Mutating an antibody Fv against a Catonella acetyltransferase

The target is a GNAT family acetyltransferase from Catonella: MVNIKDVLSFNYYTYKQPFTGSDKGKRYRIARFEKEIPGEEGTESSKELVFQATLWKDYLSYENTPKEKMLIKEFEFSPEGLKEVVDWINETVVE

The starting Fv, numbered sequentially along each chain: VH: EVKLEESGGGLVQPGGSMKLSCVASRFNIKYFIMNWVRQSPEKGLEWVAQIKNELDNYATHYAESVKGRFTISRDDSKSSVYLQMNNLRAEDTGIYYCTGEPFENWGQGTLVTVSA VL: DIVMTQAAPSVPVTPGESVSISCRSSKSLLDSEGFNDLYWFLQRPGQSPQLLIYRASFRDSGVPDRFSGSGSGTAFTLRISRVEAEDVGVYYCMQDKHTPYTFGAGTKLELK

This is the structural model for those sequences.
Amino acid sequence: MVNIKDVLSFNYYTYKQPFTGSDKGKRYRIARFEKEIPGEEGTESSKELVFQATLWKDYLSYENTPKEKMLIKEFEFSPEGLKEVVDWINETVVE
Amino acid sequence: EVKLEESGGGLVQPGGSMKLSCVASRFNIKYFIMNWVRQSPEKGLEWVAQIKNELDNYATHYAESVKGRFTISRDDSKSSVYLQMNNLRAEDTGIYYCTGEPFENWGQGTLVTVSA
Amino acid sequence: DIVMTQAAPSVPVTPGESVSISCRSSKSLLDSEGFNDLYWFLQRPGQSPQLLIYRASFRDSGVPDRFSGSGSGTAFTLRISRVEAEDVGVYYCMQDKHTPYTFGAGTKLELK
């Protein structure tokens, strides 16, 4: 079971560094991500910061795991969002 | 695109006061540590003040040259950072930039001129 | 206070050449997480500073891979391969390990 203290502080992620960990046959990656938000017709697109959390079965690294075997979910880029990432990692089964 | 925009600069006499503003668009400053940095020909780039986020209880830090005269503040509901500058001196003259850690976004700067 | 020293005030260069810009700190910039708290900025004429490199060696988004940062502790280098005309400006290093955050005096890159 992953605890909030195991994933580093929110401030760590503002410095654009990912964190990768493992728990009970699952591997996970937590990263700051800039999400492109399309503009309405005639307006500029904008960018939103999110946490991008990735979860996969533990026998390959992030770089060597096919993307179709990864579960990816976005969360608000906030201290509360980081807590929700942890809950999602703990609640989600990977096959 | 992220924008930081400084305003409030201008000409002021020594001993005067001025308040600078920095407004962020498409950037949620709430969770970021924000800084003022100034630039002059004599001293180059000089860090002035920092205000941290809610996680760090909005702690503030100041360059020794401005302690007691300058106050940094923020209003996250307005995506804004402020610099209240009192008892201004000639050496405070420069372009004042607003930037958030890790310093990927900088405003265009606002010129402050302190001259008799 | 941590003093940041850029020994060269200017470096003349011919387009297409490679160049290195040095920065030294009076104290180690290595933090408890194993990162060096050093930044490189480019300021082009009439513009605000632009982040190039954060934490000594990571390029910011959109920065060409001909810019690279290296070094650790107290000695750091910015390398620019195949210099282009748009690279003209002043290069600053900065530390954010401890307040007051401090900058080097800058190194001006000039075309010959």

All structures and effects on binding described here are computed predictions, and none has been measured.

Step 1 combines VH Arg26Tyr, Pro102Asp and Glu104Leu with VL Phe58Gly, and is predicted to destabilize the complex severely. In the incumbent, still the starting design, VH Arg26 forms a salt bridge with target Glu44, and VH Glu104 pairs with target Lys16 and Arg32. VH Pro102 and VL Phe58 rest against target Tyr15 and Gln17, respectively. The variant cannot be placed reliably, but losing complementary charges is a plausible cost.

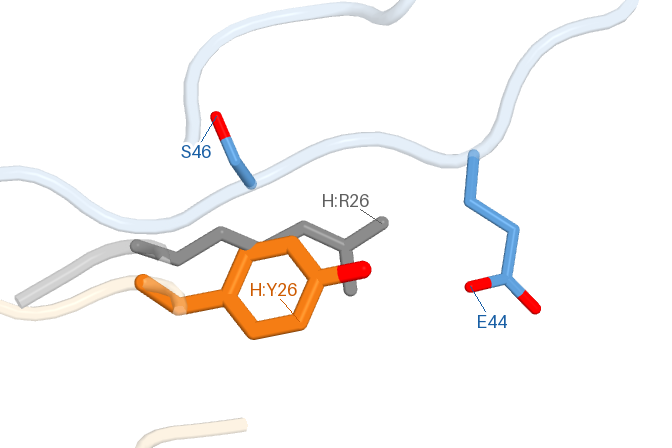
VH Arg26Tyr beside target Glu44 and Ser46, with the old side chain gray, the new one orange and target residues blue. Each close-up shows one of several predicted models, with close polar atoms joined by dashes; the discussion ignores those that don't recur across predictions.

Step 2 tries VH Asp56Phe and VL Phe35Ile, which are expected to reduce affinity sharply. VH Asp56 in CDR-H2 hydrogen bonds to target Asn11, something a phenylalanine side chain cannot do. VL Phe35 in CDR-L1 lies against target Tyr12 and Gln17, and isoleucine lacks its flat ring. The new contacts are uncertain, and the incumbent stays.

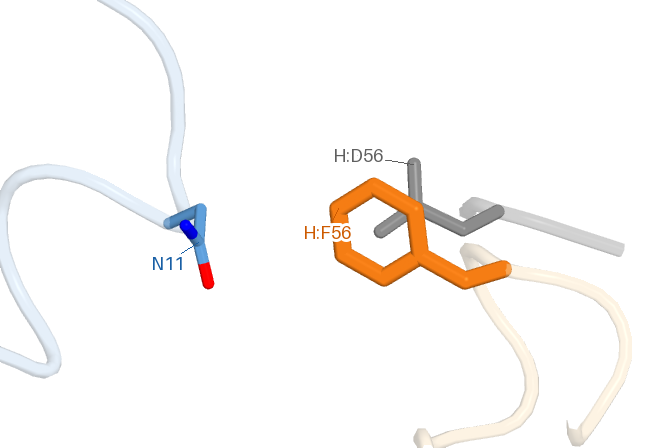
VH Asp56Phe with target Asn11.

In step 3, VH Glu101Val and VL Asp96Trp are predicted to destabilize the complex. Valine cannot keep the hydrogen bond from VH Glu101 in CDR-H3 to target Tyr15. VL Asp96 in CDR-L3 only grazes that tyrosine, and tryptophan might crowd it, though there is no dependable model to check.

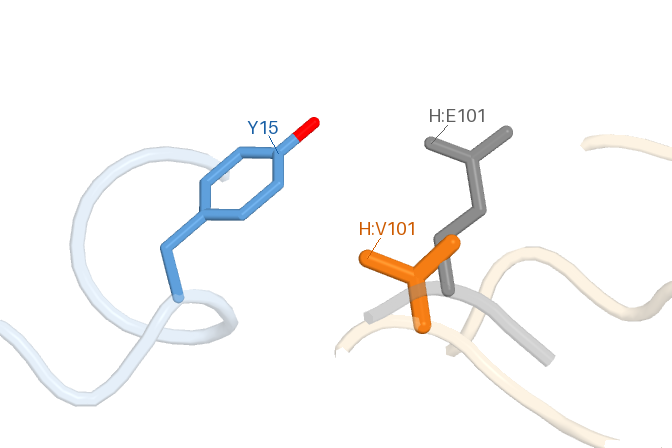
VH Glu101Val with target Tyr15.

Step 4 brings VH Phe32Asn and Asp56Asn together with VL Tyr54His and Asp96Pro. The set is expected to reduce affinity. VH Phe32 in CDR-H1 sits against target Thr14, Leu49 and Phe77, a largely nonpolar patch that probably suits asparagine poorly. The other mutations alter residues next to target Asn11, Lys16 and Tyr15, and with the binding mode unresolved, none can be singled out.

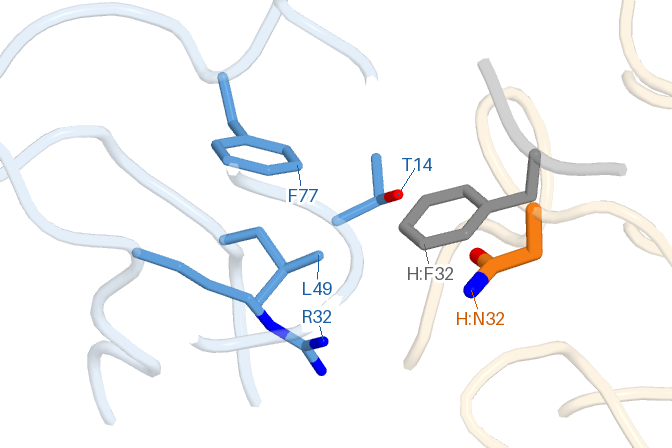
VH Phe32Asn among target Thr14, Arg32, Leu49 and Phe77.

Step 5, VH Arg26Ser with VL Phe35Asp, Tyr54Glu and Arg55Lys, is predicted to destabilize the complex. Serine gives up the salt bridge to target Glu44, while acids replace the rings touching target Tyr12, Gln17 and Lys16. Lysine keeps the charge of VL Arg55 but offers target Tyr15 no flat guanidinium group. These are possible costs only, since no clear bound arrangement emerges.

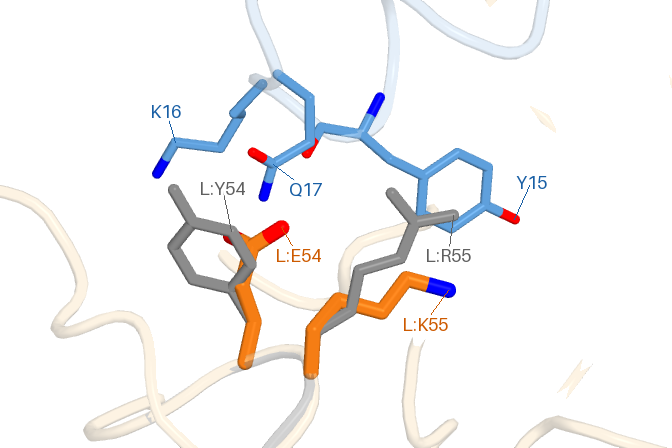
VL Tyr54Glu and Arg55Lys, overlaid on the incumbent's pose, near target Tyr15, Lys16 and Gln17.

Step 6 pairs VH Tyr31Ser with VH Glu104Asp and is expected to reduce affinity. VH Tyr31 covers target Phe10, Ser78 and Pro79, a surface serine is probably too small to span. Aspartate keeps the charge facing target Lys16 and Arg32 with a shorter reach. Where either new side chain ends up is uncertain.

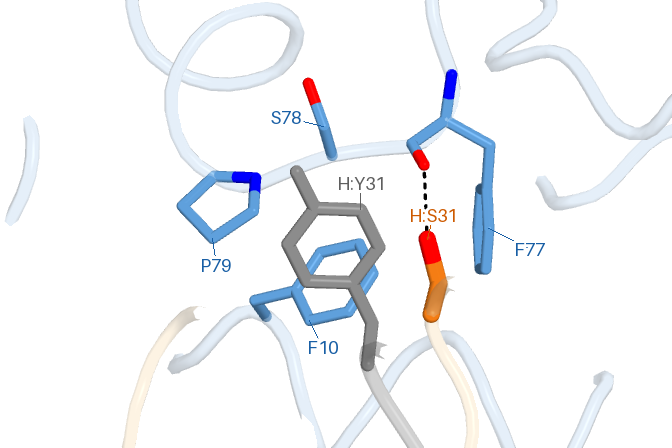
VH Tyr31Ser with target Phe10, Phe77, Ser78 and Pro79.

Step 7 introduces VH Glu101Trp and VL Arg55Met, and the pair is predicted to destabilize the complex greatly. Both original residues engage target Tyr15, the glutamate by a hydrogen bond and the arginine by packing. The variant has no trustworthy placement, but disturbing the surroundings of that tyrosine is a reasonable suspect.

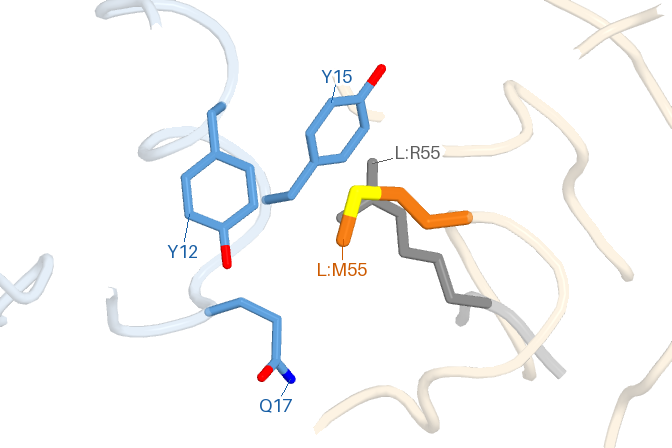
VL Arg55Met near target Tyr12, Tyr15 and Gln17.

Step 8 makes VH Asn53His and Leu55Tyr in CDR-H2. Together they are expected to enhance affinity substantially, and this design becomes the incumbent. Histidine keeps the hydrogen bond to target Asn11 and adds packing against target Phe10. Tyrosine retains leucine's contacts with target Phe10 and Pro79 and also reaches target Ser78.

The pose shifts as well. VH Tyr31 leaves that patch to lie against target Leu49 and hydrogen bond to target Glu48, which also gains a salt bridge from VH Lys30. The new rings seem to cover the patch while CDR-H1 engages a neighboring strand, although neither mutation can be credited alone.

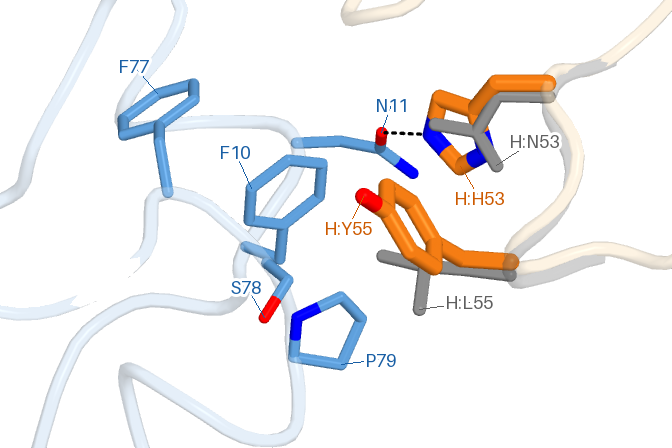
VH Leu55Tyr and Asn53His, with the old binder overlaid on the new pose, near target Phe10, Asn11, Ser78 and Pro79.

In step 9, VH Phe27Val, Ile33Lys and Pro102Asp plus VL Asp31His are expected to reduce affinity steeply. In the incumbent, VH Pro102 nestles against target Thr14 and Tyr15, VH Ile33 brushes target Asn11, and VH Phe27 leans on target Lys47. VL Asp31 has no lasting contact. New charges beside the uncharged helix residues could be costly to bury, but the variant's geometry is unsettled.

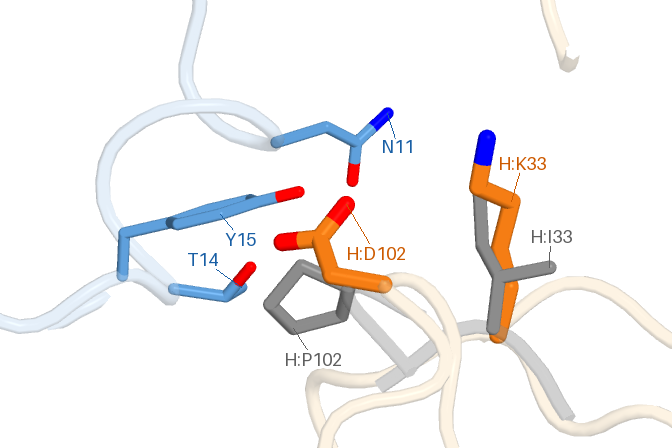
VH Pro102Asp and Ile33Lys, overlaid on the incumbent's pose, with target Asn11, Thr14 and Tyr15.

Step 10 combines VH Lys52Trp and Glu104Asp with VL Glu33Tyr and Phe58Tyr. This is predicted to stabilize the complex, and all four carry forward. VL Tyr33 keeps the glutamate's contact with target Leu8 and its hydrogen bond to the backbone of target Ser9, while extending the packing over target Ser9 and Tyr12. A ring with a hydroxyl suits that mixed role.

VL Tyr58 reaches target Gln17, which the phenylalanine no longer touches steadily in the incumbent. The salt bridge at VH position 104 moves from target Arg32 to target Lys16, and VH Trp52 just skims target Asn11, where lysine has no steady contact. Any of these may contribute.

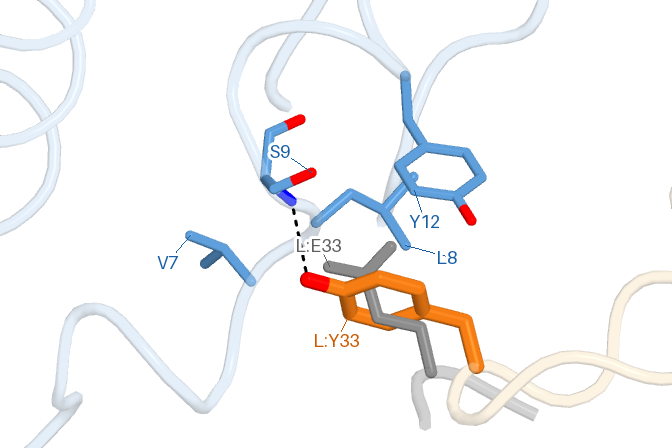
VL Glu33Tyr with target Val7, Leu8, Ser9 and Tyr12.

Step 11 tests VH Arg26Glu and His53Phe with VL Tyr33Ile and Tyr39Trp, a set predicted to destabilize the complex strongly. VH Arg26 pairs with target Glu36 and Glu44, so reversing its charge probably brings repulsion. The other mutations remove groups that hydrogen bond to target Asn11, the Ser9 backbone and Tyr15, respectively. No reliable structure shows what replaces them.

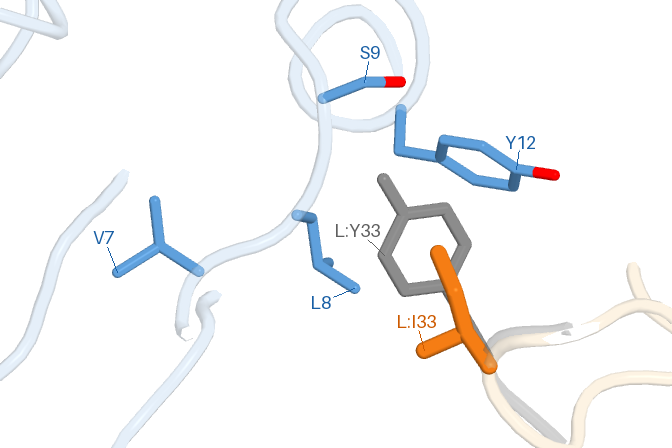
VL Tyr33Ile, overlaid on the incumbent's pose, beside target Val7, Leu8, Ser9 and Tyr12.

Step 12 makes VL Tyr33Leu, Tyr54Phe, Arg55Val and Tyr58Thr, which are expected to reduce affinity by a wide margin. The incumbent's residues line the target from Leu8 to Gln17, with VL Tyr33 and VL Arg55 hydrogen bonding to the backbone of target Ser9 and Tyr12. Smaller, mostly nonpolar replacements would likely sacrifice both coverage and hydrogen bonds, though their positions cannot be established.

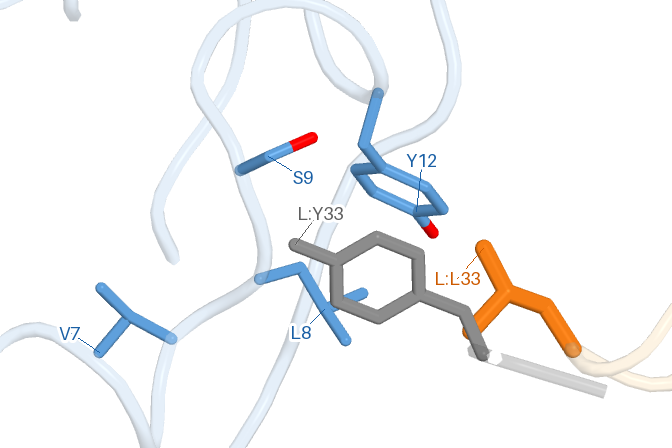
VL Tyr33Leu with target Val7, Leu8, Ser9 and Tyr12.

In step 13, VH Tyr55Asn joins VL Tyr39Phe, Tyr54Asp and Asp96Ile, and the combination is predicted to destabilize the complex. VH Asn55 holds only target Pro79, and VH Tyr31 returns to target Phe10, Ser78 and Pro79 at the expense of target Leu49. VL Phe39 and VL Ile96 touch target Tyr15 but lose their predecessors' hydrogen bonds to it, while VL Asp54 in the framework hardly reaches it.

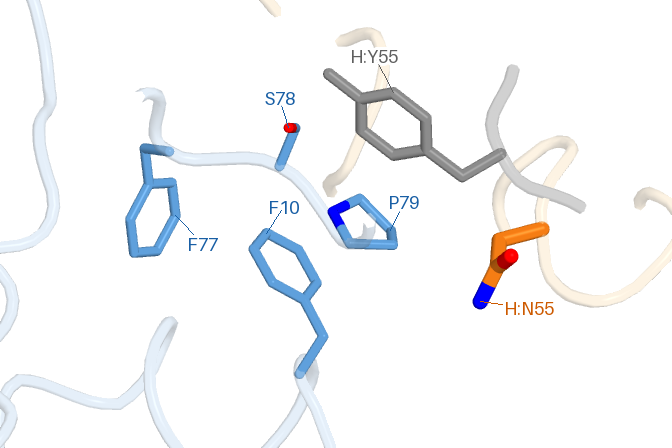
VH Tyr55Asn near target Phe10, Phe77, Ser78 and Pro79.

Step 14, VH Tyr31Ser with VL Asp96Gly, is expected to reduce affinity. Serine still touches target Phe77 but loses both the packing against target Leu49 and the hydrogen bond to its backbone. Glycine drops a hydrogen bond to target Tyr15, although VH Glu101 gains one. Packing against target Thr14 is also lost.

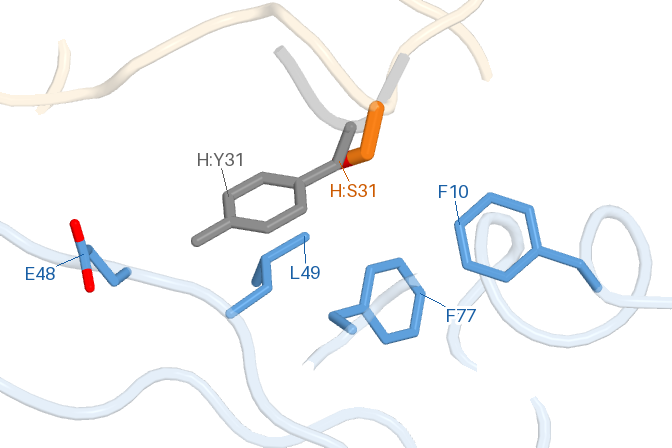
VH Tyr31Ser with target Phe10, Glu48, Leu49 and Phe77.

Step 15 combines VH Glu54Lys with VL Phe35Tyr, Asn36Ser and Asp96Gly. The set is expected to enhance affinity and gives a new incumbent. The contacts do not explain why: VL Tyr35 keeps target Tyr12 but loses target Leu8, VL Gly96 gives up the hydrogen bond to target Tyr15, and the other positions make no steady contact before or after. Since glycine is tolerated here, VH Tyr31Ser looks the likelier culprit in step 14.

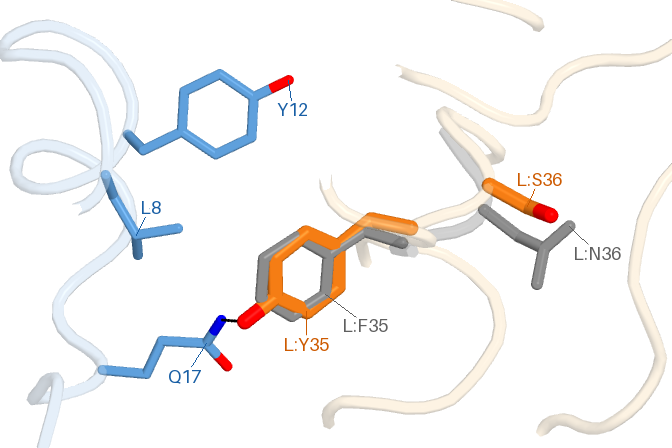
VL Phe35Tyr and Asn36Ser with target Leu8, Tyr12 and Gln17.

Step 16 tries VH Phe32Leu and Tyr55Asp, which are predicted to destabilize the complex. Leucine keeps target Leu49 but misses target Thr14, and aspartate retains only target Pro79. Much as in step 13, VH Tyr31 moves toward target Phe10 and Ser78, and the CDR-H1 polar contacts with target Glu48 and Leu49 disappear. This suggests that a large ring at VH position 55 helps keep CDR-H1 on that strand.

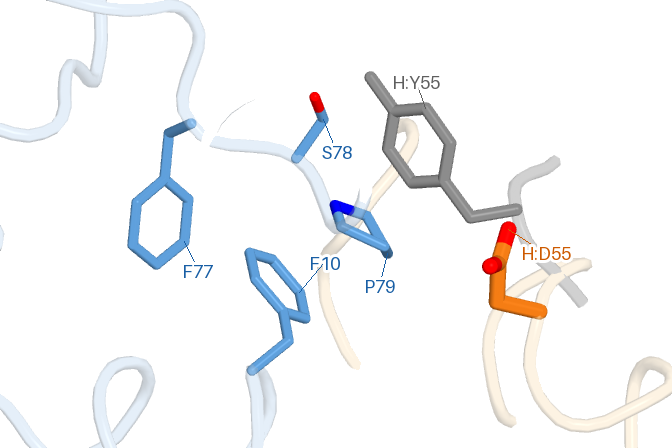
VH Tyr55Asp near target Phe10, Phe77, Ser78 and Pro79.

The best design carries the mutations of steps 8, 10 and 15, and is predicted to form a far more stable complex than the starting Fv: VH: EVKLEESGGGLVQPGGSMKLSCVASRFNIKYFIMNWVRQSPEKGLEWVAQIWHKYDNYATHYAESVKGRFTISRDDSKSSVYLQMNNLRAEDTGIYYCTGEPFDNWGQGTLVTVSA VL: DIVMTQAAPSVPVTPGESVSISCRSSKSLLDSYGYSDLYWFLQRPGQSPQLLIYRASYRDSGVPDRFSGSGSGTAFTLRISRVEAEDVGVYYCMQGKHTPYTFGAGTKLELK

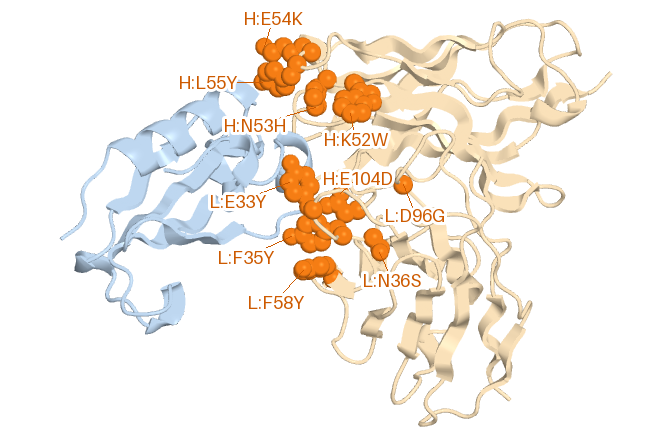
The final complex, with the target pale blue, the Fv pale orange and side chains that differ from the start as orange spheres.

Against this target, the predictions favor aromatic side chains that can also hydrogen bond. VH His53 and VH Tyr55 cover target Phe10, Asn11, Ser78 and Pro79, while VH Tyr31 and the nonpolar VH Phe32 gather around target Leu49. VL Tyr33 and VL Tyr35 meet target Tyr12, and target Tyr15 is enclosed by VL Tyr39, VL Tyr54, VL Arg55 and VH Pro102. Around these, the models favor matched charges: positive at VH positions 26 and 30 for target Glu44 and Glu48, and negative at VH 104 and VL 60 for target Lys16.

Because the mutations always come in groups, the cautions are inferences. The predictions argue against shrinking the rings at VH 31, 32 and 55, making VL 33 aliphatic, replacing VH Arg26 or VL Arg55, and putting an acid in place of VH Pro102.